# Designing a minibinder for a DUF7668 domain-containing protein from Micromonospora

Target sequence: MTAADLPARFRPVIEQVVERIAAGDFAGLARDYSRSGQDLGLWAREHPATFIPMPPEAWHHVDAYFLADHGVWKVDVDLWSQEEGRSDMTLQVKVWEEADAIKLTIDDLHTL

Starting binder: QFTEQDEIKLIDLMFKLRKKVRSQLQPIPVSTVLETIKEMDFTNEDVISAVENIGGDKVTLIELKDRFKAILREYMPRKYGHYSRASQ

Here is the predicted structure of the unmutated complex.
């Protein structure tokens, strides 16, 4: 399972999360998508980069695989920055469909 | 052979190395990577070996990320790696 196999219907919600990261809305993302108690901005606030929304080429570098045991996609999305293009910061999410709705949780946001 | 503490130290290593450069594309001495590992008291043999096996005297953070992700995918596949068939 590769990024090329991730169904396209999951792309908009992931792009929205990255857009909110670029806007610095870590508290909102934690409320909406993260487990209680996690500081999503821990590594991002000190990272010397200006993150941007996903450029179209970002999808060529996304690593996605299906977790059959749980019926979800695990997706690793490298961030992109004004200064460097592709960043060493990676957003890790799970996405799935439930009752015709797209669901997302954020697992981690750090340099690996 | 790879613990959650090793994971945390590996993430912290990448963060520390990122602060030493202006860009993840800027090469840094392999000796600097090894010195940083030593300063952190980070003793994981797979990590040290991966750095020692770099075939030159300099490395970029992109190359290090690839090498370290391979280790994470091997030892922590549910979090970093492949779909569930590897979990058996």
């Amino acid at each position: 399972m590769t990024a090329a196999d991730l169904p396209a219907r999951f792309r908009p919600v992931i792009e929205q999360v990255v857009e909110r990261i670029a806007a610095g809305d870590f508290a909102g993302l934690a409320r909406d998508y993260s487990r209680s108690g996690q500081d999503l901005g821990l590594w991002a606030r000190e990272h010397p980069a200006t993150f941007i929304p996903m450029p179209p080429e970002a999808w060529h570098h996304v690593d996605a695989y299906f977790l059959a045991d749980h019926g979800v996609w695990k997706v690793d999305v490298d961030l992109w920055s004004q200064e460097e293009g592709r960043s060493d910061m990676t957003l890790q999410v799970k996405v799935w469909e439930e009752a015709d709705a797209i669901k997302l949780t954020i697992d981690d946001l750090h340099t690996l | 052979q790879f613990t959650e503490q090793d994971e945390i130290k590996l993430i912290d290593l990448m963060f520390k190395l990122r602060k030493k450069v202006r860009s993840q594309l800027q090469p840094i001495p392999v000796s600097t990577v090894l010195e940083t590992i030593k300063e952190m008291d980070f003793t994981n043999e797979d990590v040290i070996s991966a750095v020692e096996n770099i075939g030159g005297d300099k490395v970029t953070l992109i190359e290090l990320k690839d090498r370290f992700k391979a280790i994470l995918r091997e030892y922590m596949p549910r979090k970093y790696g492949h779909y569930s068939r590897a979990s058996q």

Every structure and every effect on binding here is a computer prediction, and none has been measured.

## The binder's first helix and its partner helix

Claim: a mutant with asparagine in place of Ile11 and valine in place of Lys69 binds better than the starting design. Ile11, on the binder's first helix, rests against the target's Trp43, His110 and Leu112, while Lys69, on its fourth, forms a salt bridge with target Asp76 and also holds Leu112. Agree or disagree?

Disagree; it is predicted to bind worse, so the starting design remains the incumbent, our best so far. No reliable binding mode emerges, and either loss could be responsible.

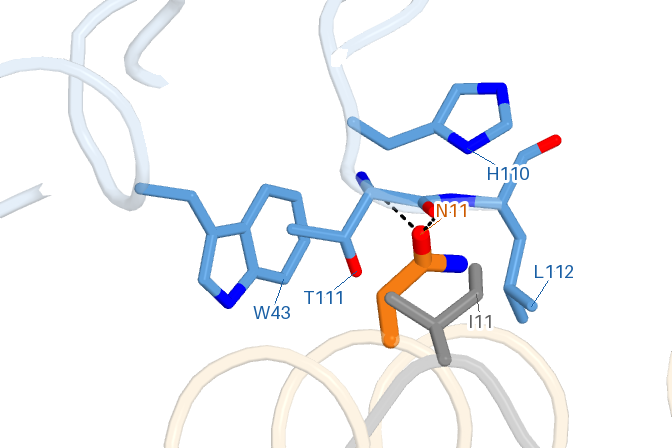
Asparagine (orange) in place of Ile11 (gray), with the target's Trp43, His110, Thr111 and Leu112 in blue. Each close-up shows one of several predicted models, with close polar atoms joined by dashes; some don't hold up in repeat predictions, and the text doesn't count them.

How does the interaction change if those same contacts are disturbed by phenylalanine in place of Ile11 and asparagine in place of Lys69?

The predicted interaction is diminished, again without a dependable placement. Both mutants remove the charge of Lys69, making it a suspect, but neither isolates it.

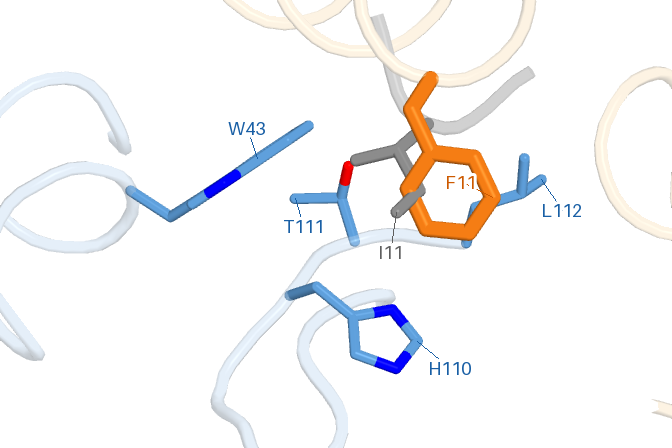
Phenylalanine in place of Ile11, beside the target's Trp43, His110, Thr111 and Leu112.

## The loop and the far end of the fourth helix

The binder's loop residue Gln24 hydrogen-bonds to the target's backbone at Arg86 and Asp88, and its Arg73 pairs with target Asp63. Is threonine in place of Gln24, with histidine in place of Arg73, likely to be harmful?

No, the prediction is a large benefit, and this mutant becomes the incumbent. The binder shifts, and Thr24 nestles against the target's His47, Glu84 and Asp88, hydrogen-bonding to Glu84 through both backbone and side chain. His73 meets target Tyr65. A short hydroxyl side chain plausibly suits that acidic loop, though this mutant cannot divide the credit.

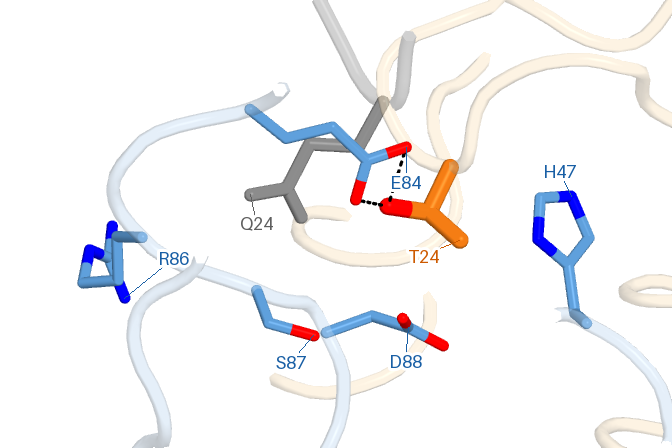
Threonine in place of Gln24, among the target's His47, Glu84, Arg86, Ser87 and Asp88.

The binder's Lys79 only grazes the target's Leu67 and Lys74. Does it bind better with glutamate in place of Lys79?

No, modelled binding is far worse. Glu79 finds no lasting partner, the binder moves, and its Met14 and Arg18 leave target Trp43. Reversing a charge may be costly near so acidic a surface.

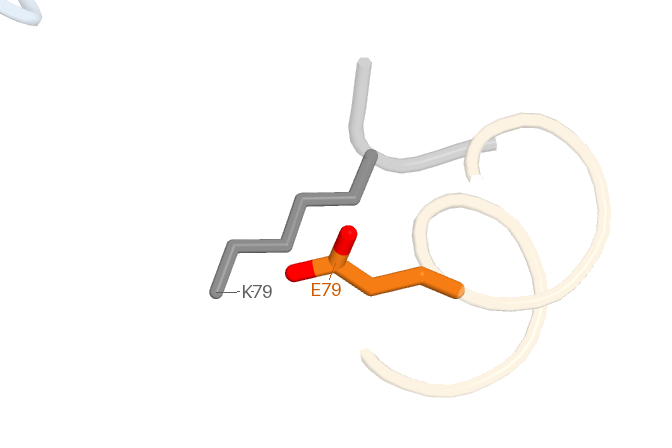
Glutamate in place of Lys79, with the earlier binder overlaid on the new pose and no target residue near enough to draw.

Is binding impaired by threonine in place of His82, a binder loop residue that just brushes target Tyr65?

Yes, severely, by prediction. Thr82 brushes the same tyrosine, yet the binder's Ile11, Met14 and Arg18 all lose target Trp43. The local contacts do not explain why.

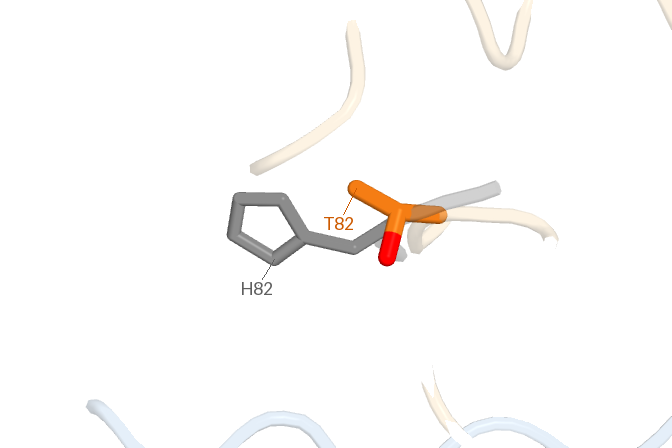
Threonine in place of His82, with no target residue within drawing range.

The binder's Met76 has no steady hold on the target. What is your verdict on lysine in place of Met76: a help, a hindrance, or neither?

A predicted help, and it is carried forward. Lys76 lies against target Tyr65 and forms a salt bridge with target Asp76, and the binder resettles. Lysine seems to suit both neighbors, offering a hydrocarbon stem to the ring and a positive tip to the acid.

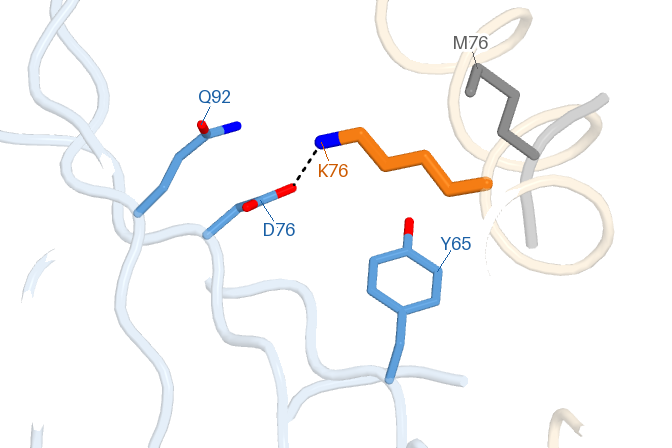
Lysine in place of Met76, near the target's Tyr65, Asp76 and Gln92, with the earlier binder overlaid on the new pose.

The binder's His73 now hydrogen-bonds to target Asp63, while Lys76 holds the partners just described. Claim: arginine in place of both His73 and Lys76 beats the incumbent. Agree or disagree?

Disagree; computed binding is worse. Arg73 forms a salt bridge with target Asp63, and Arg76 keeps the target's Tyr65 and Asp76 while reaching the backbone of its Leu112. These attractive contacts leave the decline unexplained.

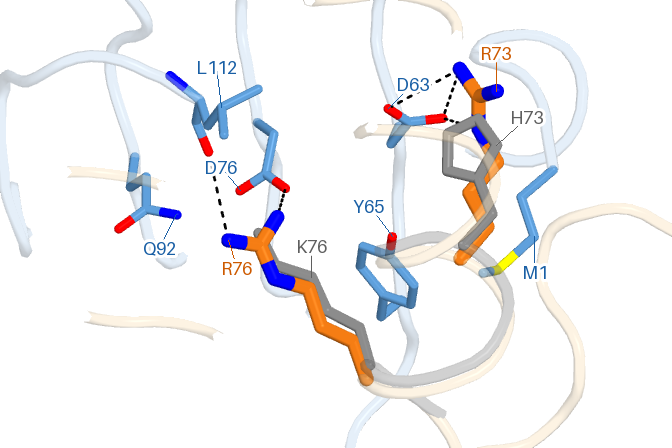
Arginine in place of both His73 and Lys76, with target residues including Asp63, Tyr65, Asp76 and Leu112.

How is the interaction altered by arginine in place of His73 alone, at that same hydrogen bond to target Asp63?

It is predicted to be enhanced, giving a new incumbent. Arg73 makes a salt bridge with the aspartate, probably a firmer link than a mostly neutral histidine offers, and the binder's Arg18 regains its pairing with target Glu84. The previous mutant differs only by Arg76, which therefore accounts for its decline. Two positive side chains need not be interchangeable.

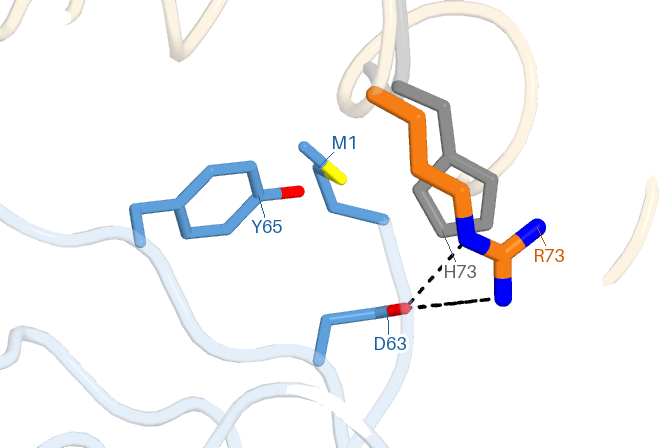
Arginine in place of His73, beside the target's Met1, Asp63 and Tyr65.

## Along the target's acidic loop

The binder's Leu61 makes only glancing contact with target Asp88. Is glutamine in place of Leu61 likely to be harmful?

Yes, it is predicted to be very harmful, leaving no trustworthy complex. So faint a contact hardly explains this; perhaps the leucine supports the binder's own fold.

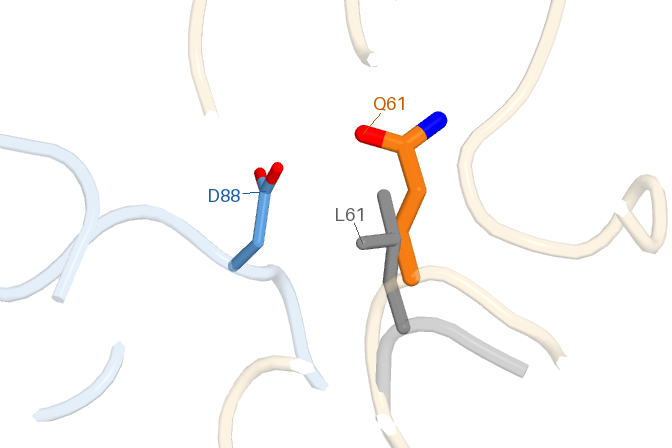
Glutamine in place of Leu61, near the target's Asp88.

Does the binder do better with asparagine in place of Ser23, which hydrogen-bonds to target Glu84?

No, expected binding is about the same, and serine stays. Asn23 leans on the glutamate without that bond, and the binder's Leu25 joins it. The hydrogen bond appears replaceable.

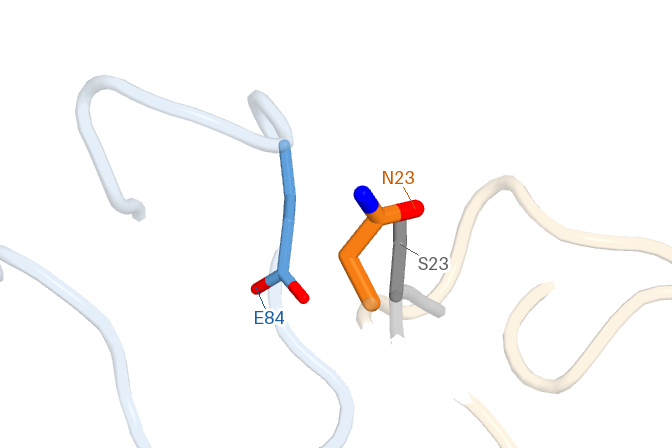
Asparagine in place of Ser23, next to the target's Glu84.

The binder's Lys65 pairs with the target's Asp78 and hydrogen-bonds to its Thr90 and the backbone of its Ser87 and Met89. Is binding impaired by threonine in place of Lys65?

Yes, greatly in the prediction, which settles on no convincing arrangement. Threonine is uncharged and presumably too short to reach this cluster of oxygen atoms.

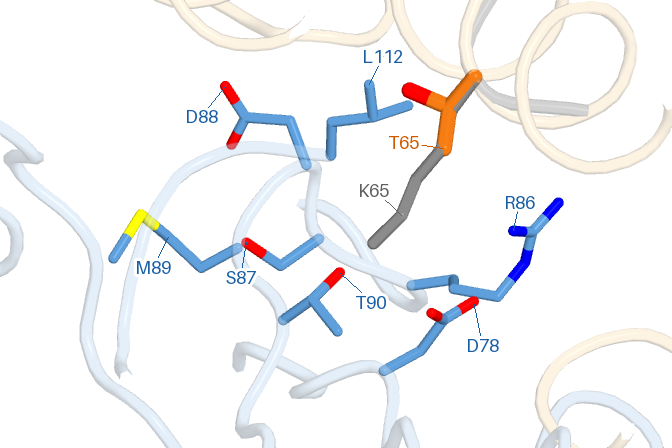
Threonine in place of Lys65, overlaid on the earlier pose, with target residues including Asp78, Ser87, Met89 and Thr90.

## Around the target's C-terminus and neighboring loop

The binder's Ile11 touches the target's His110 and Leu112, with a backbone hydrogen bond to target Thr111, and Arg73 pairs with target Asp63. Is phenylalanine in place of Ile11, with histidine in place of Arg73, a help, a hindrance, or neither?

A hindrance, as modelled. Phe11 keeps the same contacts, while His73 trades the salt bridge for a hydrogen bond. Undoing the earlier gain at position 73 could suffice to explain this.

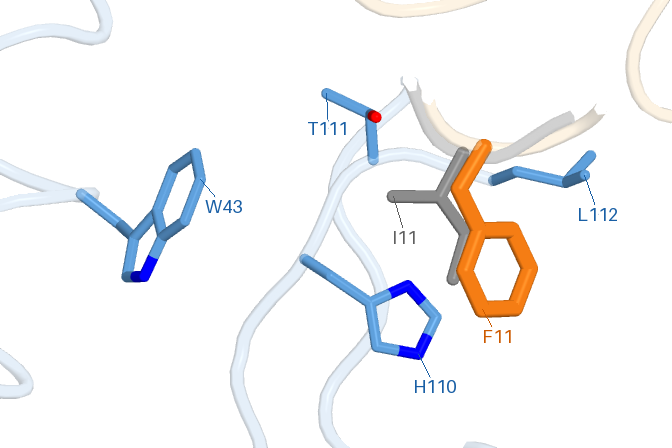
Phenylalanine in place of Ile11, facing the target's Trp43, His110, Thr111 and Leu112.

The binder's Ile62 sits against the target's Arg86 and Ser87, whereas its Tyr83 has no regular partner. Claim: alanine in place of Ile62 and asparagine in place of Tyr83 improve on the incumbent. Agree or disagree?

Disagree; predicted binding is far worse. Ala62 keeps both neighbors and Asn83 stays unengaged, but the binder slides, bringing its Asp66 near target Asp78 and loosening its first helix. That repulsion may contribute, though either mutation could cause the slide.

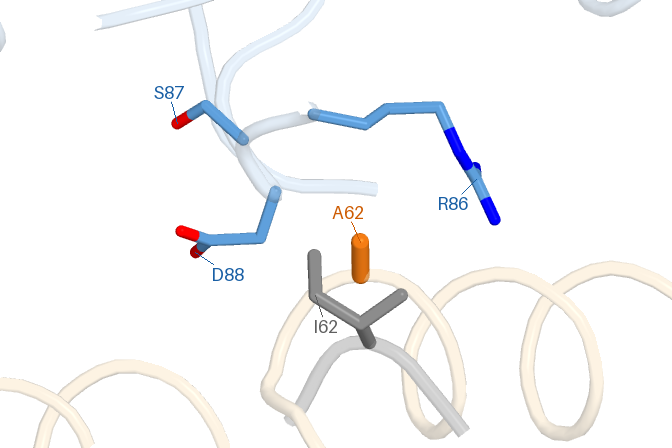
Alanine in place of Ile62, by the target's Arg86, Ser87 and Asp88.

The binder's Met14 lies against target Leu112, and Ile62 against the same loop as before. What happens to the interaction with tyrosine in place of both Met14 and Ile62?

It is computed to be sharply diminished, with no credible docking. The larger rings may not fit, but we cannot tell which matters.

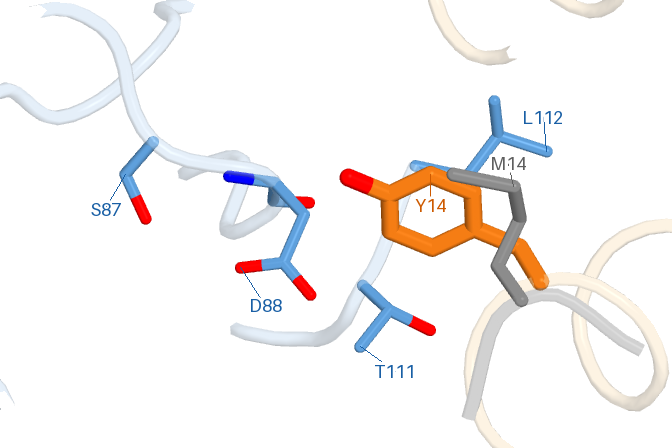
Tyrosine in place of Met14, overlaid on the earlier pose, with the target's Ser87, Asp88, Thr111 and Leu112.

With the binder's Ile11 against the target's His110 and Leu112, and Thr24 bonded to target Glu84, is arginine in place of Ile11 plus proline in place of Thr24 likely to be harmful?

Yes, harm is predicted. Arg11 keeps its neighbors and adds a salt bridge to target Asp108, but Pro24 merely rests on the target's Glu83 and Glu84, and the binder's Ser23 loses its hydrogen bond too. Proline has neither a hydroxyl nor a backbone NH, making it the likelier culprit, though unproven.

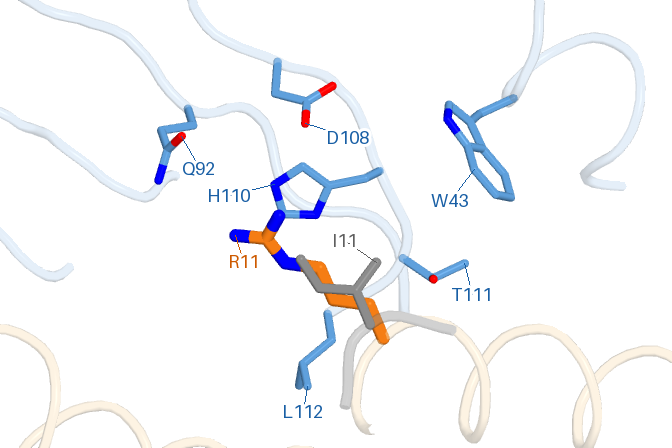
Arginine in place of Ile11, with target residues including Asp108, His110, Thr111 and Leu112.

Does the binder bind better with serine in place of Ile11, at that same contact with the target's His110 and Leu112?

No, the prediction is about the same, and isoleucine stays. Ser11 gives up the packing but keeps the backbone bond to target Thr111 and adds further hydrogen bonds there, which may compensate.

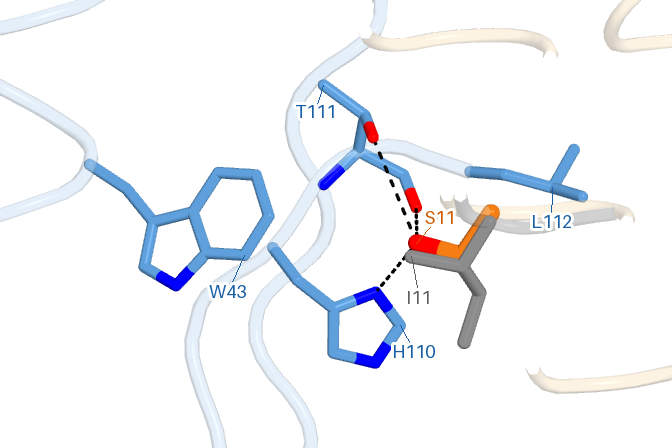
Serine in place of Ile11, alongside the target's Trp43, His110, Thr111 and Leu112.

## The aspartates of the target's strands

The binder's Lys69 now pairs with the target's Asp63 and Asp78 and bonds to the backbone of its His61, but lies close to the positive target Arg86. Is binding impaired by glutamate in place of Lys69?

Yes, modelled binding falls steeply. The binder shifts, leaving Glu69 scarcely in contact with target Leu112. Repulsion from the aspartates probably outweighs any attraction to the arginine.

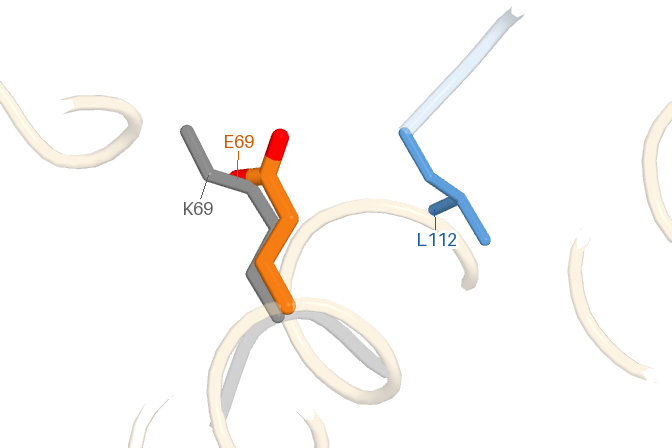
Glutamate in place of Lys69, near the target's Leu112, with the earlier binder overlaid on the new pose.

## The interface as a whole

The best design carries threonine in place of Gln24 and lysine in place of Met76, with Arg73 restored, and is predicted to bind far better than the start.

Its sequence: QFTEQDEIKLIDLMFKLRKKVRSTLQPIPVSTVLETIKEMDFTNEDVISAVENIGGDKVTLIELKDRFKAILREYKPRKYGHYSRASQ

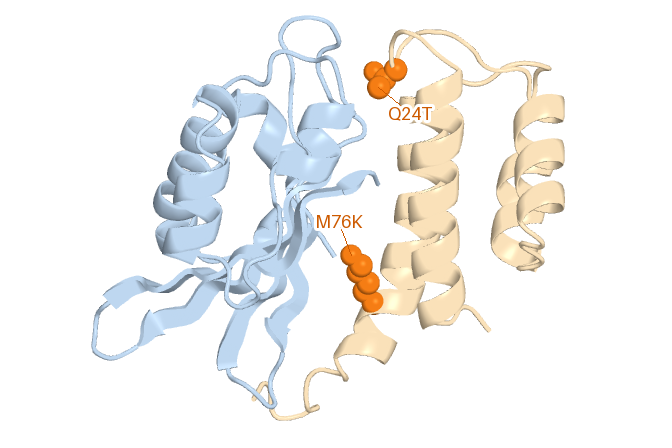
The final complex, with the target pale blue, the binder pale orange and the side chains that differ from the start as orange spheres.

So what does this target want? The predictions favor a fourth helix that presents positive side chains to the target's Asp63, Asp76 and Asp78: lysine at binder positions 65, 69 and 76, and arginine at 73. They also favor a binder loop that donates hydrogen bonds to target Glu84, as Thr24 does. On the first helix, hydrophobic Leu10, Ile11 and Met14 surround target Leu112, and Phe15 meets target Trp43, although serine serves about equally at position 11.

They disfavor glutamate at binder positions 69 and 79, threonine at 65, arginine at 76 and, less certainly, proline at 24 or large size changes at 14 and 62. They also favor keeping the binder's Leu61 and His82, since a residue that hardly meets the target can still be costly to replace.